# Mutations at a nanobody interface with a DUF4145 protein

A phenylalanine on a helix marks this site on a DUF4145 domain-containing protein from Pseudomonadota, with nonpolar and charged residues around it. All structures and binding changes described here were predicted by computation, and none was observed experimentally.

Target: MTAEQRMQIYLSECALHVTVLDEGLAEARVWMPLSADTSIGKEMLRVFDQIAYRFAKLQDSMGEKVLPLILELAQETVPANATFTEKLNRLERIGAIPAADEWKRFRAIRNALAHEYPDDPELRASAINRFLGGAAKLSTLYKFVKAYVAEHFPDVDCKDEQKPGYPTG

Starting nanobody: EVQLQASGGGLVQPGGSLRLSCAASGITSPPNNMSWYRQAPGKQREVVATILSNGFIYYQDSVEGRFTISRDMAKNTVYLQMNSLKPEDTAVYFCNAVEKKRGIDPYWGQGTQVTVSS

Numbering is sequential along each chain, without an antibody scheme. Initially, the binder's CDR2 lay against target F144, A147 and E151, CDR1 reached H152, and CDR3 met R93 and I94. Mutations were always made in the binder, and each variant was compared with the reference, the best design up to that point.

## CDR2 and the helix bearing F144

S53D gave a worse predicted binder. S53 had hydrogen-bonded to target E151, whereas the variant could not be placed reliably. Aspartate probably introduced repulsion between neighboring carboxylates.

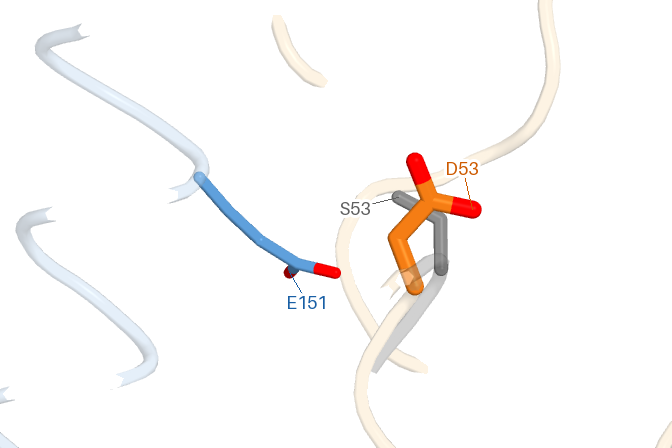
S53D beside target E151, with the old side chain in gray, the new one in orange and the target in blue. Each close-up shows one of several predicted models, with close polar atoms joined by dashes; only those that persist from model to model count as bonds in the text.

The S53T/F56D/Y58F variant fell far short of the reference in predicted binding, and its pose was uncertain. F56 had rested against target K143 and A147, while Y58 had contacted P98 and F144 and hydrogen-bonded to E102. Charge near a nonpolar patch and loss of the tyrosine hydroxyl were both plausible costs.

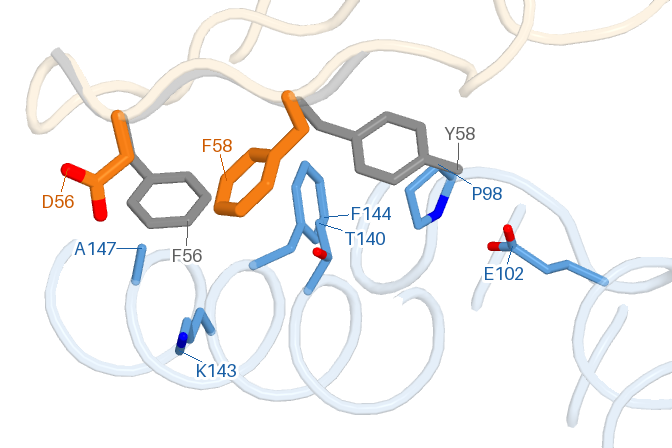
Y58F and F56D, laid onto the earlier pose, near target P98, E102, K143, F144 and A147.

With T50K, Y58R and P106T, the nanobody was expected to bind far less strongly, and no dependable complex emerged. T50 and Y58 had both touched target F144, and P106 had touched R93. Two long, charged side chains may have suited the aromatic surface poorly.

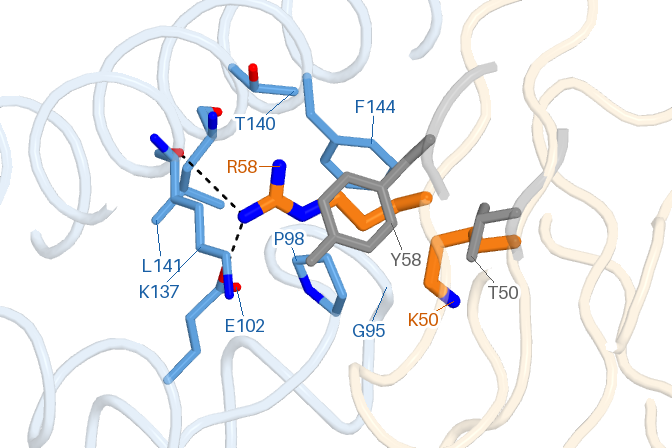
Y58R and T50K near target P98, E102 and F144.

Y58W strengthened the predicted interaction and entered the reference. Tryptophan kept the contacts with target P98 and F144 and added packing against A99 and E102, although the E102 hydrogen bond disappeared. Its broader ring presumably covered the surface better, outweighing this loss and the reduced packing of binder N33 and N54.

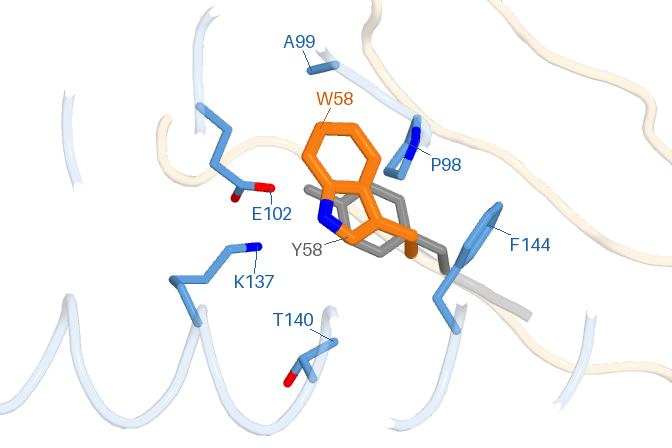
Y58W near target P98, A99, E102 and F144.

## CDR1 and the flanking contacts

As a result of N32Y, F56T and P106F, predicted affinity dropped sharply. N32 had hydrogen-bonded to target H152, F56 had covered K143, F144 and A147, and P106 had only grazed R93. Without a trustworthy pose, the loss could not be traced to any one mutation.

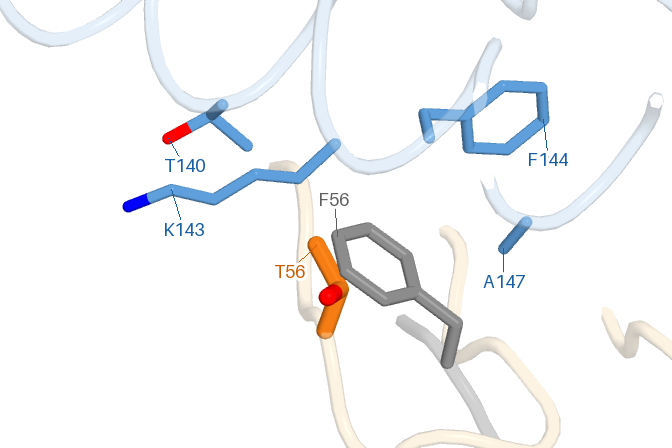
F56T near target K143, F144 and A147.

Modelled binding after N33I and P106N was far worse than that of the reference. In CDR1, N33 had hydrogen-bonded to the backbone of target G95. Isoleucine packed against G95, Y148 and H152, but its side chain could not replace that bond. N106 gained a hydrogen bond to the target R93 backbone, while binder D105 lost its salt bridge to R93.

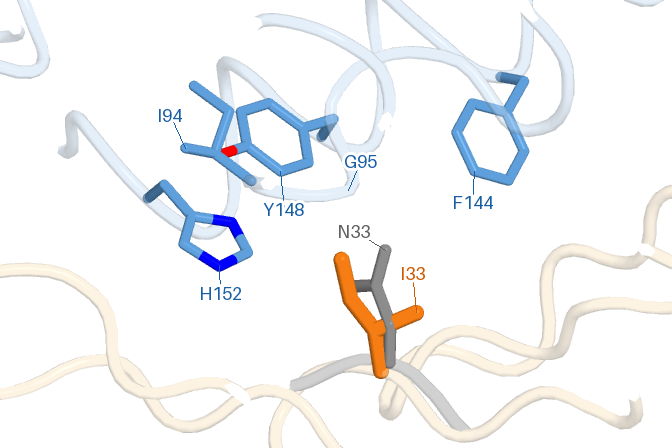
N33I near target G95, Y148 and H152.

N33D, Y59H and V98T yielded a much poorer predicted binder, with no reliable pose. N33 had bonded to target G95, the Y59 backbone had bonded to K137, and V98 had packed against I94. Aspartate lacks asparagine's side-chain hydrogen-bond donor, and threonine makes a hydrophobic contact more polar. Either could have contributed.

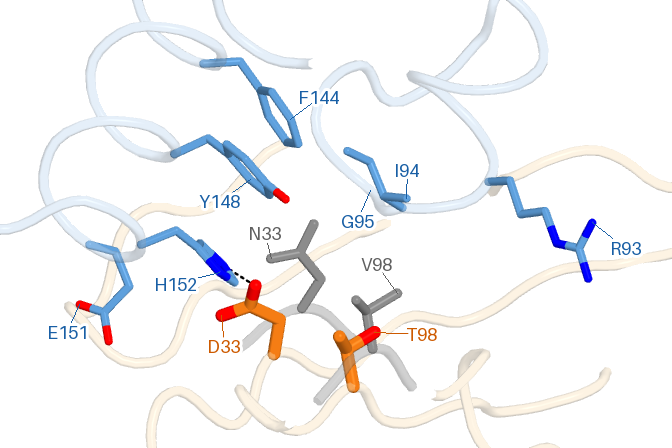
N33D and V98T near target I94, G95 and H152.

## CDR3 and CDR2 on either side of the site

The V98I/K100R variant outperformed the reference in predicted binding and replaced it. I98 kept the valine's contact with target I94. K100 had skimmed H152, and R100 lightly touched E151 and P154 as well. The gain may have been indirect, since binder N33 and L52 now packed against target Y148, and N33 hydrogen-bonded to H152.

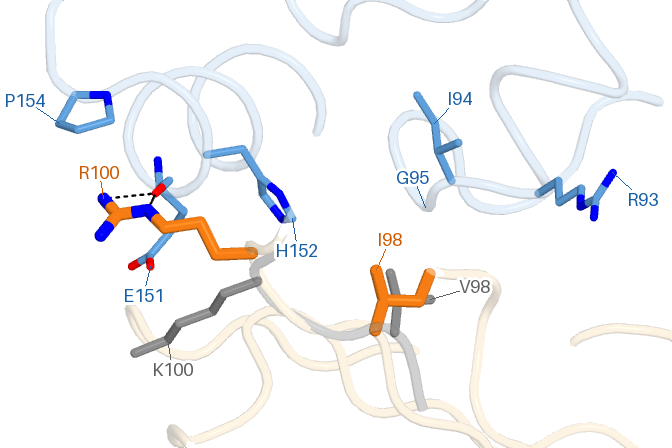
V98I and K100R near target I94, E151, H152 and P154.

With F56V and P106N, the nanobody was predicted to bind far more strongly, and both were retained. V56 gave up the phenylalanine's contact with target K143 but kept F144 and A147. N106 exchanged proline's packing on R93 for a hydrogen bond to its backbone. Binder W58 also gained a hydrogen bond to target E102, and R100 reached F153.

These changes apparently outweighed the loss of the binder D105 salt bridge and the approach of binder D61 to the like-charged target E102. Their shares could not be separated, but the result suggested that N33I had been the main liability in the earlier N33I/P106N variant.

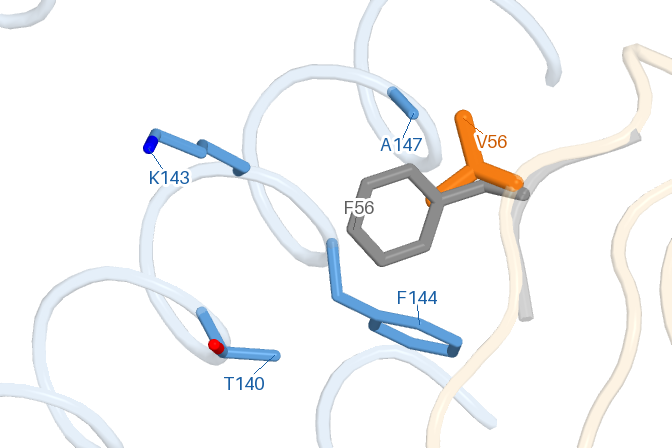
F56V near target K143, F144 and A147.

N106H left the predicted interaction essentially unchanged and was not adopted. Histidine made the same hydrogen bond to the target R93 backbone as asparagine, which may explain the tolerance. Elsewhere, binder R100 gained a contact while N33 and I98 lost some.

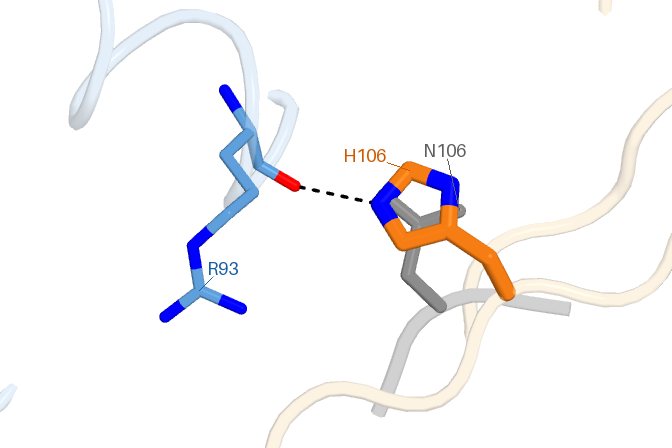
N106H beside target R93.

Following N54W and R100Y, computed affinity fell steeply and the pose became uncertain. N54 had merely brushed target A147 and E151, but R100 had packed against H152 and F153 and hydrogen-bonded to the H152 backbone. Tryptophan may have crowded CDR2, or tyrosine may have failed to reproduce the arginine contacts.

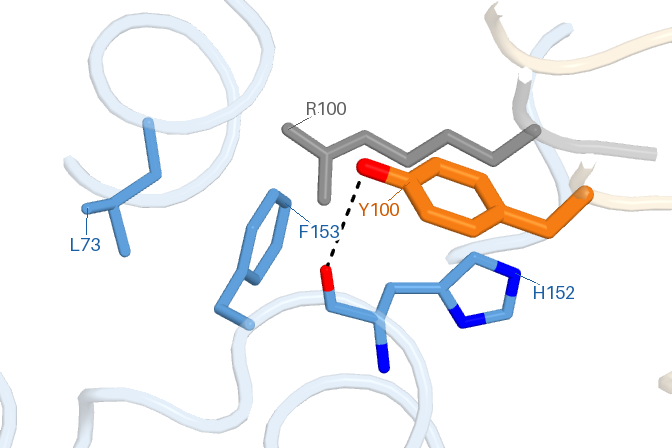
R100Y near target L73, H152 and F153.

Predicted binding after T50L, Y59D and N106E was far below that of the reference, with no credible placement. The original residues had contacted target F144, K137 and R93, respectively. Leucine may have been too large beside F144, and adding acids near the two basic residues did not rescue the combination.

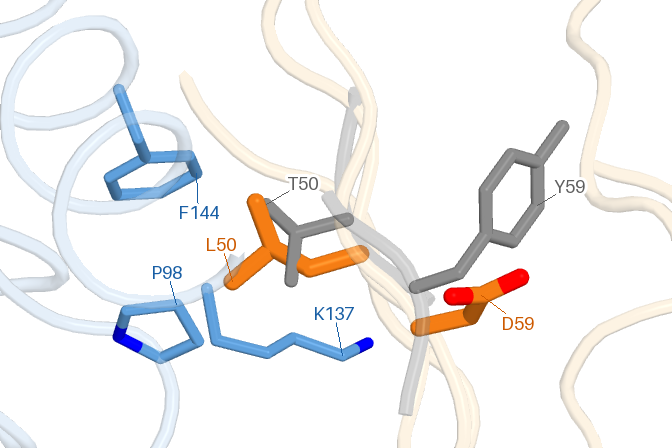
T50L and Y59D near target P98, K137 and F144.

P31L, N54G and N106H produced a better predicted binder, which became the reference. Neither residue at position 31 contacted the target steadily, and H106 preserved the bond to the R93 backbone. G54 replaced the asparagine's glancing contacts with a hydrogen bond from its own backbone to target E151, and binder R100 formed new hydrogen bonds to target Y148 and H152. Since N106H alone had been neutral, glycine's conformational freedom was a plausible explanation, although P31L could have acted indirectly.

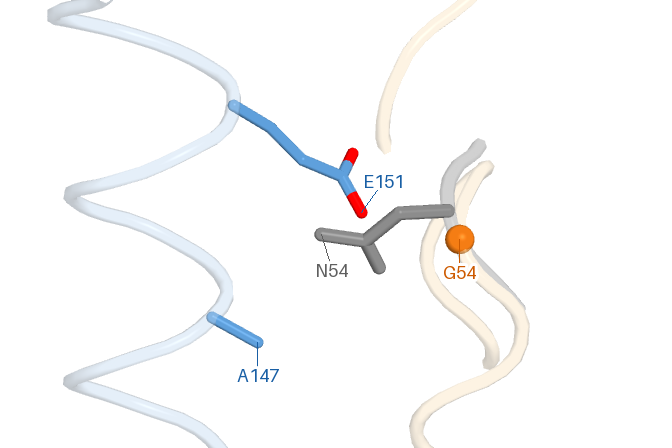
N54G near target A147 and E151.

## The surface around A147 and Y148

The L52N/V56F/I104T variant greatly underperformed the reference in predicted binding. L52 had spanned target F144, A147 and Y148, whereas asparagine kept only F144, adding a hydrogen bond to its backbone. F56 regained K143, and T104 touched R93 as well as I94. The binder backbone at S53 and G54 lost its bonds to target E151, suggesting that the added contacts did not compensate for a poorer CDR2 fit.

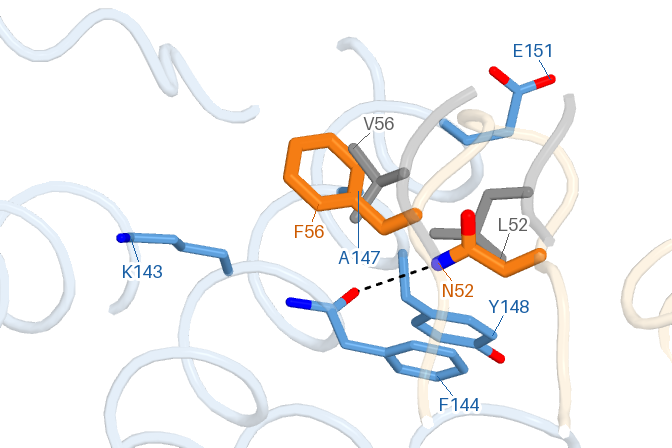
L52N and V56F near target K143, F144, A147, Y148 and E151.

With N33D and L52Y, the nanobody was expected to bind far more weakly. D33 kept the hydrogen bond to target H152 but lost the one to G95. Y52 left F144 and extended to E151 and H152. The binder shifted, separating T50 from target F144, possibly because the ring did not fit the space leucine had occupied.

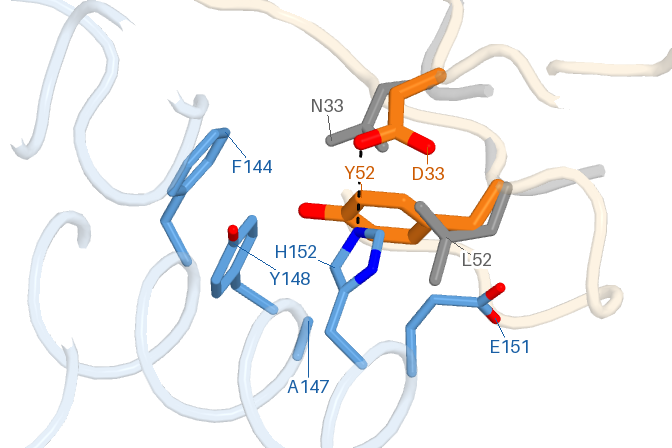
L52Y and N33D, with the old binder laid onto the new pose, near target F144, Y148, E151 and H152.

L52F and G54K greatly weakened the predicted interaction. F52 kept the leucine's contacts and added target E151. K54 lost glycine's backbone bond and scarcely reached E151, despite its opposite charge. The pose again shifted, parting binder N33 from target G95 and V56 from F144. Extra bulk at either position may have been responsible.

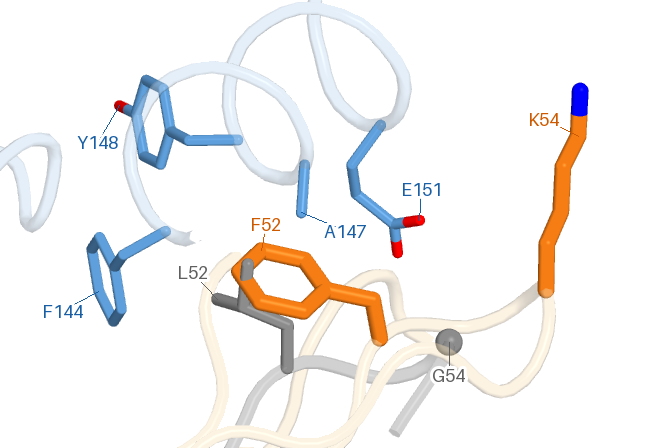
L52F and G54K near target F144, A147, Y148 and E151.

## The interface as a whole

The best design carried P31L, N54G, F56V, Y58W, V98I, K100R and P106H relative to the start. It was predicted to bind far better than the starting nanobody, with a confidently modelled interface.

Final nanobody: EVQLQASGGGLVQPGGSLRLSCAASGITSPLNNMSWYRQAPGKQREVVATILSGGVIWYQDSVEGRFTISRDMAKNTVYLQMNSLKPEDTAVYFCNAIERKRGIDHYWGQGTQVTVSS

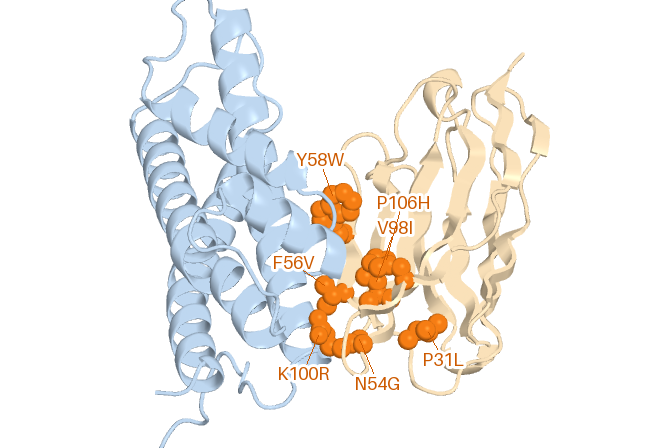
The final complex, with the target in pale blue, the binder in pale orange and side chains that differ from the start as orange spheres.

The predictions favored close, largely nonpolar packing around target F144. Binder T50, L52 and V56 supplied compact side chains, while W58 provided a broad ring extending to target P98, A99 and E102.

Around this core, they favored neutral polar contacts: binder N33 with target G95 and H152, S53 and the G54 backbone with E151, and asparagine or histidine at 106 with the R93 backbone. Binder R100 engaged target Y148, H152 and F153, I104 covered I94, and D61 and E64 paired with K137.

The clearest change to avoid was aspartate at binder position 53, next to target E151. The predictions also disfavored variants that replaced N33, put aromatic or polar residues at 52, enlarged 50 or 54, or added charge around target F144. These were tested only in combination, so their individual costs remained uncertain.